A minibinder against arthropod Elongin-B

A phenylalanine projects from a strand of Elongin-B, and the starting minibinder lays a strand beside it and a helix across its ring. Every structure here is a model, and every effect on binding comes from computation rather than experiment.

Target sequence: MDVFLMIRRHKTTIFTDAKENTSVAELKRMIEGILKVRPHDQKLYNQDNEVMEDENTLQDYGIQMSTAKAQAPAQLGLALRDEHGEFEPLEITPYSSPPDLPEVMKNQEAANGQEQVA

Starting binder: QRYAAVILPLGEESPKARERGEKALRELERQLKGYPALLRAAEPVIRQLIAQGKDFKPRVVIDDDDQ

Here is the predicted structure of the unmutated complex.
Amino acid sequence: MDVFLMIRRHKTTIFTDAKENTSVAELKRMIEGILKVRPHDQKLYNQDNEVMEDENTLQDYGIQMSTAKAQAPAQLGLALRDEHGEFEPLEITPYSSPPDLPEVMKNQEAANGQEQVA
Amino acid sequence: QRYAAVILPLGEESPKARERGEKALRELERQLKGYPALLRAAEPVIRQLIAQGKDFKPRVVIDDDDQ
């Protein structure tokens, strides 16, 4: 019943596991142990960027053993309450593309690949 | 209450970041001997950071429910 999560905020990514029936409130307590931020100061977002409610389970958001595997964890967003008591917007810093990032290998054939040697 | 986590901050580009990143990955492999699934989840992102020349420092938290 294990599900694997990638919880992302700004420049930080947390990899962890949970159960399908773990509540969002319980997940926030796990994050509190990791990041030292109270659950009340956390806002979690599912894969569709919808706010996750404390009383619901991960399974309620389609996070299941069959879909949230170690090699393909469920990606969740995290926002924290700021100094004014308001939640920051959900922002996740993407991994920059290096010069040799497989963007060339994403969806492209190397039609003229001989000249693509970096 | 048991949990295990890898915390992976993005770093900044830095000289010798690749060398430090490769060392950090070997250390993470040691720390996660009992958690191969977490290593499998984190490793692709770590290798991407190494390739980008980012100077990052991963942290491992295991059963850190105690004060």

That phenylalanine is target F15. The binder's first strand pairs with the target backbone, V6 with F15, L8 with T13 and L10 with K11. Its second helix rests L38, A42 and V45 on F15, and V45 and L49 on target Y95, a loop residue. Binder Y3, A5 and I7 meet I34 on a target helix. Each mutant is made from the current lead, initially the starting design, and compared with it. All edits are in the binder.

1. With L8S and Q48W, the mutant is expected to be a weaker binder. Serine gives up leucine's backbone hydrogen bond to target T13 and its packing on F15, and only grazes T12. On the second helix, W48 lies against target Y95 and S96 and hydrogen-bonds to the Y95 backbone, where glutamine hardly reached. The pose shifts, rearranging the N-terminal contacts. Loosened strand pairing is a plausible cause, though the edits cannot be separated.

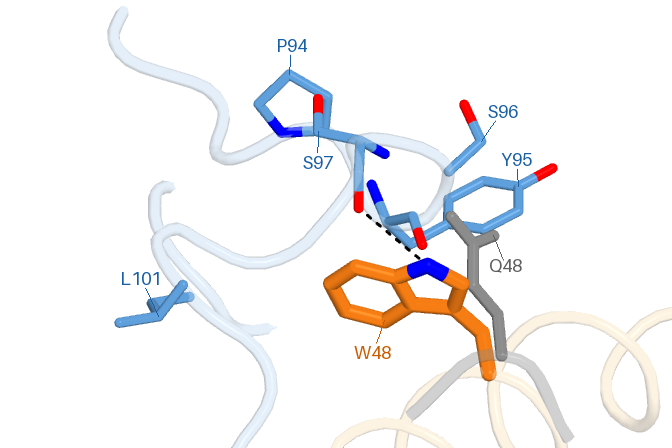
Q48W beside target Y95 and S96, with the old side chain gray, the new one orange and target residues blue. Each close-up shows one of several predicted models, with close polar atoms joined by dashes; the text goes by what most predictions agree on, which may be fewer bonds.

2. L10P is predicted to diminish binding. Leucine pairs with the backbone of target K11 and packs on K11, T93 and Y95; proline keeps only the K11 packing. It has no amide hydrogen to donate and fits strands poorly, which probably explains the lost pairing.

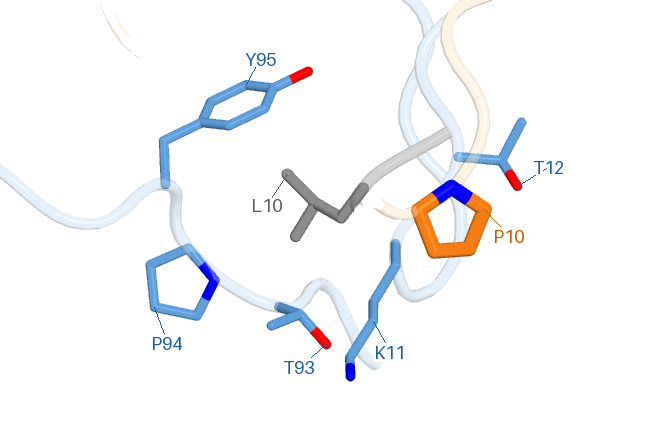
L10P with target K11, T93 and Y95.

3. A41V leaves computed binding about where it was. On the second helix, alanine touches only target A70, while valine also reaches F4, F15 and P73. There is evidently room for a branched side chain, but the added contact brings no clear gain, and the edit is not kept.

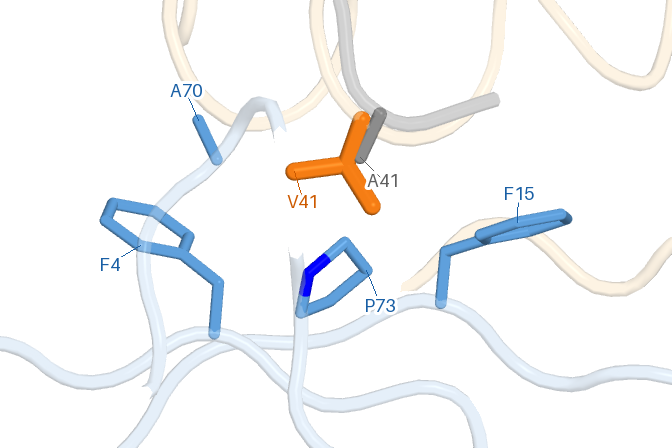
A41V among target F4, F15, A70 and P73.

4. Given L8I and A37L, the modelled interaction gets stronger, and this mutant becomes the current lead. I8 preserves the backbone bond to target T13 and the packing on F15, and its β-branched shape generally suits a strand. L37, on the second helix, extends alanine's contact with target F4 to include A70. Binder I7 gains target I14, while V6 loses its packing on F15 and L10 loses T93. Either edit, or both, could be responsible.

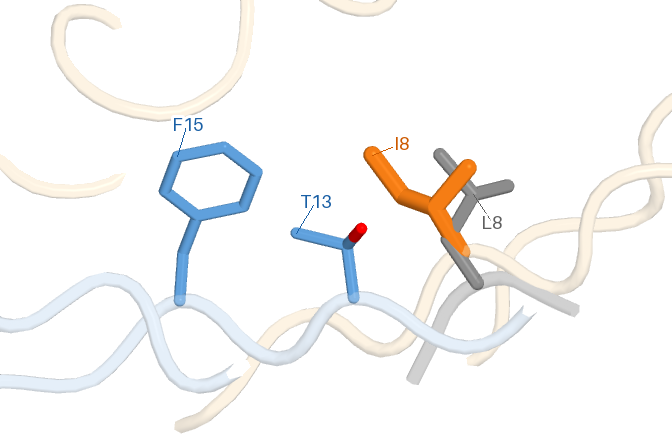
L8I next to target T13 and F15.

5. I8N with Q48M sends computed binding sharply down. Asparagine hydrogen-bonds to target T12, but the T13 backbone bond and F15 packing disappear and the pose shifts. M48 packs on target Y95, as glutamine does in the current lead. Serine and asparagine at position 8 both accompany lost pairing, whereas leucine and isoleucine maintain it, so I suspect a hydrophobic side chain holds the strand in place. Both polar variants, however, come with an edit at 48.

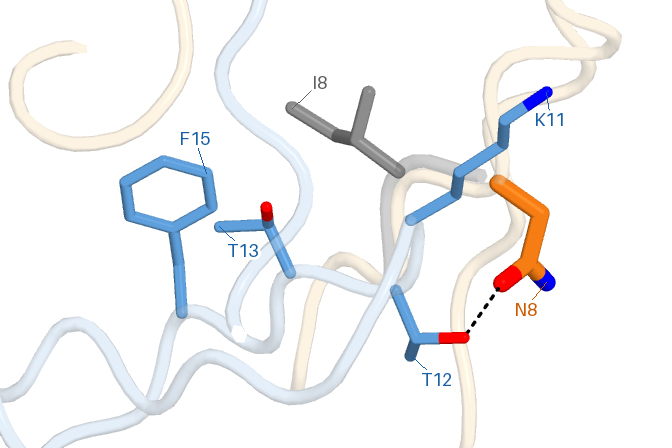
I8N with target K11, T12, T13 and F15.

6. L37E makes little difference to predicted binding, and leucine stays. Glutamate packs on the same target residues, F4 and A70, presumably through its methylene groups. Binder L10 regains target T93 and A41 picks up F15, while R40 loses A70. Position 37 apparently need not be fully hydrophobic.

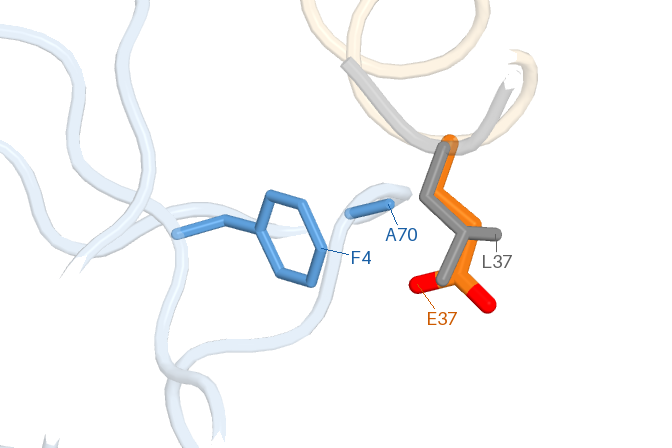
L37E against target F4 and A70.

7. P9R is predicted to boost binding and is carried forward. In the binder's first strand, proline just brushes target K11, and arginine does little more, brushing K11 and T12. Elsewhere, binder K54 gains a hydrogen bond to the target Y95 backbone. The contacts at position 9 do not explain the gain; removing a proline may let the pairing strand adopt a more regular shape.

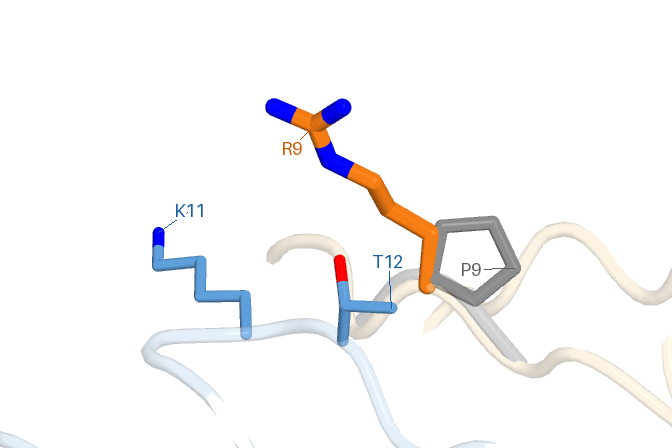
P9R near target K11 and T12.

8. After K54I, the modelled interaction is essentially unchanged, and the edit is dropped. The lysine, on the binder's second strand, hydrogen-bonds to the target Y95 backbone and to S97; isoleucine merely skims S96, while binder L10 gains packing on Y95. These hydrogen bonds seem dispensable, which argues against K54 as the source of the gain with P9R.

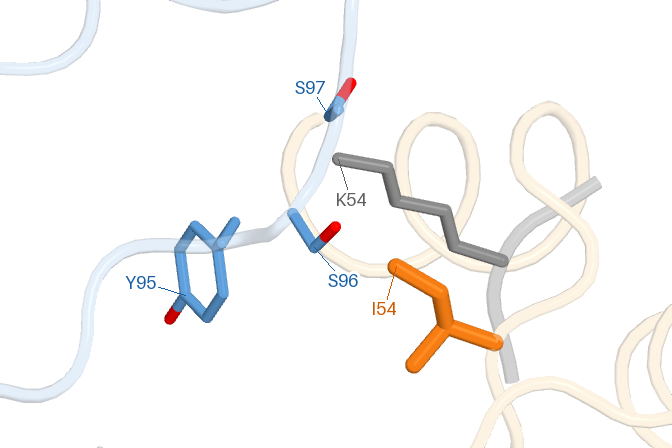
K54I beside target Y95, S96 and S97.

9. The mutant carrying A24I and Q52L is expected to be a stronger binder, and it takes over as the current lead. L52, on the second helix, packs on target S96, where glutamine only grazed Y95 and S96. Position 24, on the first helix, has no lasting target contact as either residue. Extra nonpolar cover on the target loop is the visible explanation, but I24 could also help through the binder's own fold.

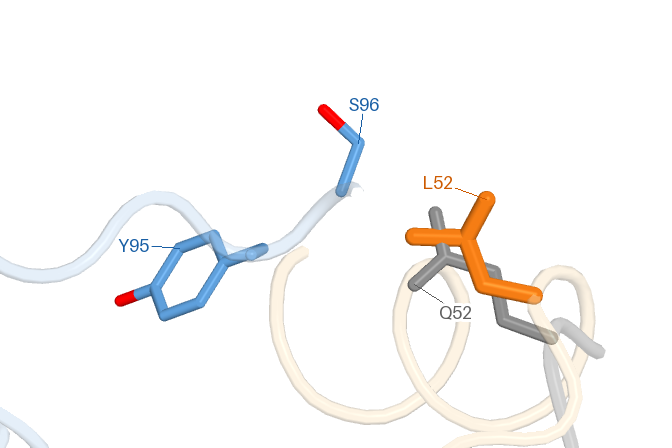
Q52L with target Y95 and S96.

10. D66N has no appreciable effect on computed binding and is not kept. Neither aspartate nor asparagine in this C-terminal loop stays in touch with the target, so removing the charge would be expected to matter little. Binder R40 loses its packing on target Q71 without evident cost.

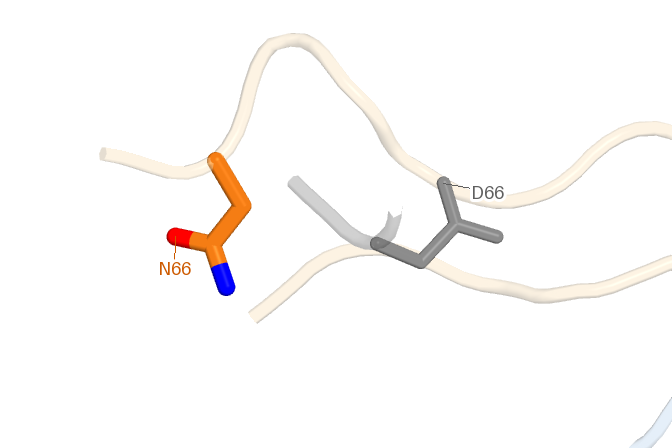
D66N, with the old binder laid onto the new pose and no target residue close enough to draw.

11. Combining K54I and D66N again leaves predicted binding level, so the current lead stands. Here K54 only brushes target Y95 and S97, I54 brushes Y95, and position 66 stays off the interface. A salt bridge appears between binder E12 and target K11 with no clear benefit, perhaps because exposed charges are already well solvated.

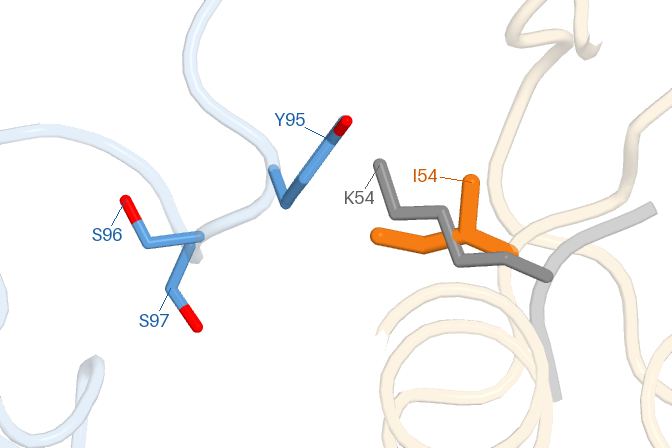
K54I near target Y95, S96 and S97.

12. With L10V and L49E, the modelled interaction gets much weaker. Valine retains the backbone bond to target K11 but loses leucine's packing on it. On the second helix, L49 packs on target Y95, whereas glutamate makes no lasting contact. The E12 salt bridge to target K11 appears here too and does not make up the loss. Replacing the aromatic ring's nonpolar partner with a carboxylate is probably costly, though the shorter residue at 10 may share the blame.

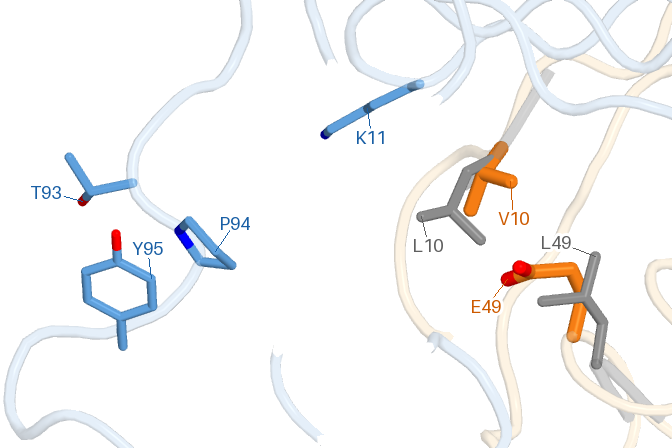
L10V and L49E with target K11, T93, P94 and Y95.

13. E29K with V45T neither raises nor lowers computed binding appreciably, and neither edit is retained. The charge reversal falls on the first helix, without steady target contact before or after. T45 packs on target F15 and Y95 just as valine does, probably because the two side chains have nearly the same shape.

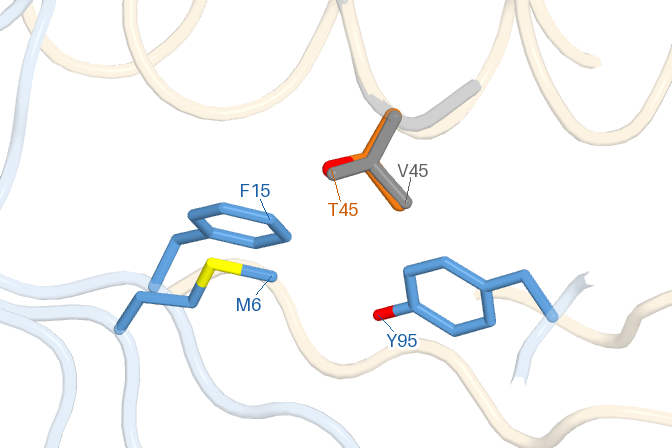
V45T with target M6, F15 and Y95.

14. Y3Q and L37W together are predicted to diminish binding. In the N-terminal loop, tyrosine covers target M30 and I34, but glutamine reaches only M30. W37 keeps target F4 and trades A70 for D17, and binder A41 also loses A70. Less cover on the target helix could account for this, as could an indole too bulky for a spot that accepts alanine, leucine and glutamate.

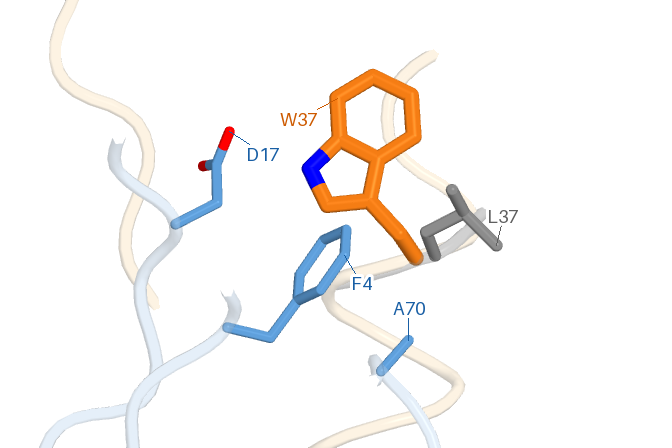
L37W with target F4, D17 and A70.

15. A5V with I7F is expected to give a far weaker binder. Both positions lie on the pairing strand. A5 makes only glancing contacts in the current lead, and valine now packs on target M30 and I34. F7 keeps I34 but exchanges isoleucine's contact with target I14 for T12 and L35. The contacts alone do not explain so large a drop; the bigger side chains may crowd the space between the target's strand and helix.

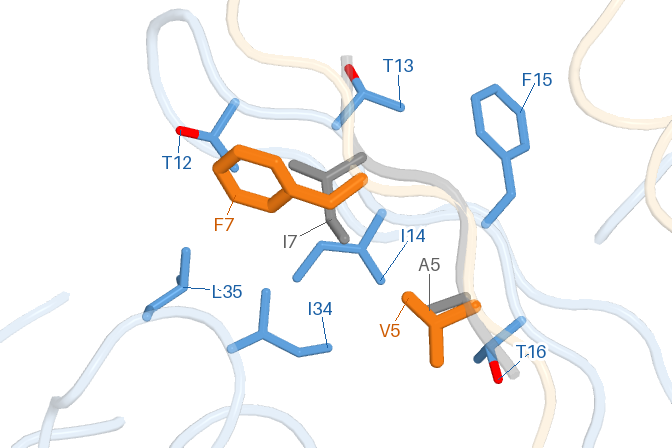
I7F and A5V with the target strand from T12 to T16, and I34 and L35.

16. V45T by itself leaves the modelled interaction much as it was, and valine remains. Threonine again preserves the packing on target F15 and Y95, and binder E12 forms its salt bridge with target K11. The hydroxyl is tolerated even without E29K, suggesting that shape matters more here than strict hydrophobicity.

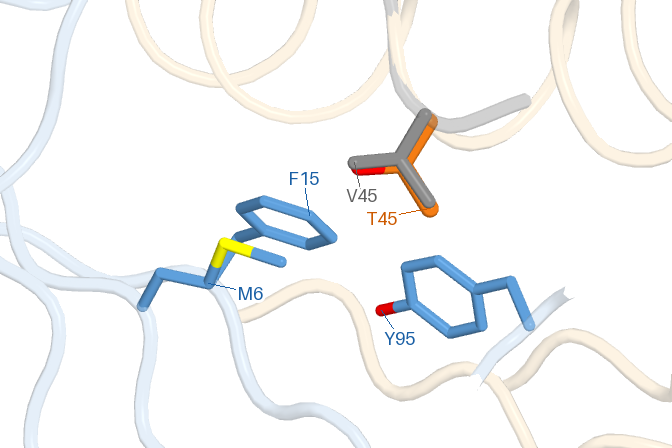
V45T alongside target M6, F15 and Y95.

17. Computed binding holds steady with D55E, which is not adopted. Neither residue at this position on the second strand engages the target, and the edit adds just a methylene while conserving the charge.

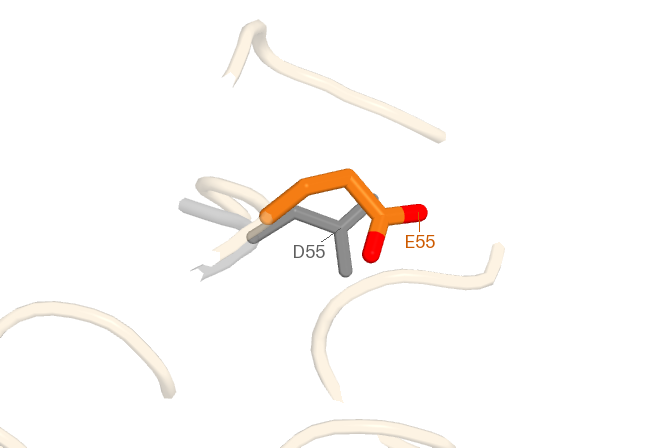
D55E, with no target residue near enough to draw.

18. With R40S and K54Y, computed binding goes down. The long arginine on the second helix packs on target A70 and Q71, while serine scarcely reaches A70. Y54 grazes target P94 and Y95, much as lysine grazed Y95 and S97. Since position 54 tolerates isoleucine, the lost reach at 40 seems the likelier cause, although tyrosine is never tested alone.

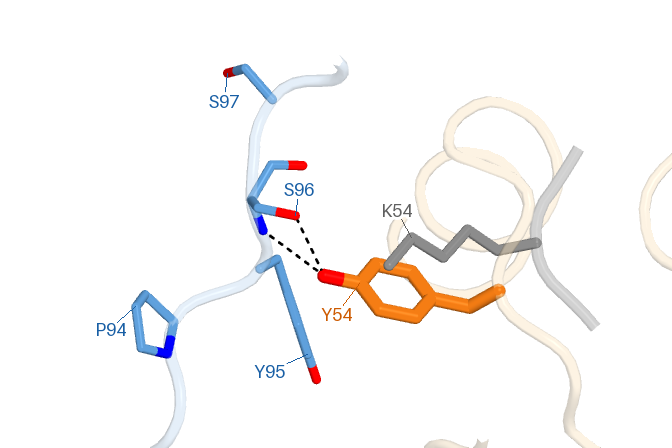
K54Y beside target P94, Y95, S96 and S97.

The best design overall is mutant 9, which carries L8I, P9R, A24I, A37L and Q52L. It is predicted to bind far more strongly than the starting design, and its interface is modelled with confidence.

Final binder: QRYAAVIIRLGEESPKARERGEKILRELERQLKGYPLLLRAAEPVIRQLIALGKDFKPRVVIDDDDQ

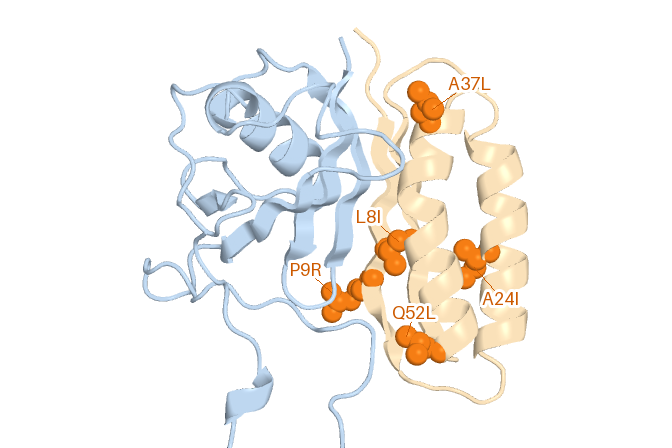
The final complex, with the target pale blue, the binder pale orange and side chains that differ from the start shown as orange spheres.

For this target, the predictions favor an intact strand pairing, with binder V6, I8 and L10 bonded to the backbone of target F15, T13 and K11, and binder A4 bonded to T16. They favor isoleucine or leucine at binder position 8, leucine at 10, and arginine over proline at 9. Facing the target helix around M30 and I34, they favor keeping binder Y3, a small A5 and an aliphatic I7.

On the second helix, the favored designs cover target F15 with L38, A42 and a valine-shaped residue at 45, and target Y95 with that same residue, Q48 and L49. They place L52 on target S96, a medium-sized side chain at 37 on F4 and A70, and the long R40 on A70 and Q71. The edits tried at binder positions 29, 55 and 66 matter little, as do the K54 hydrogen bonds. The predictions argue against proline at 10 and, with the caution that these edits came in pairs, against small polar residues at 8, a carboxylate at 49, a short side chain at 40, added bulk at 5 and 7, and tryptophan at 37.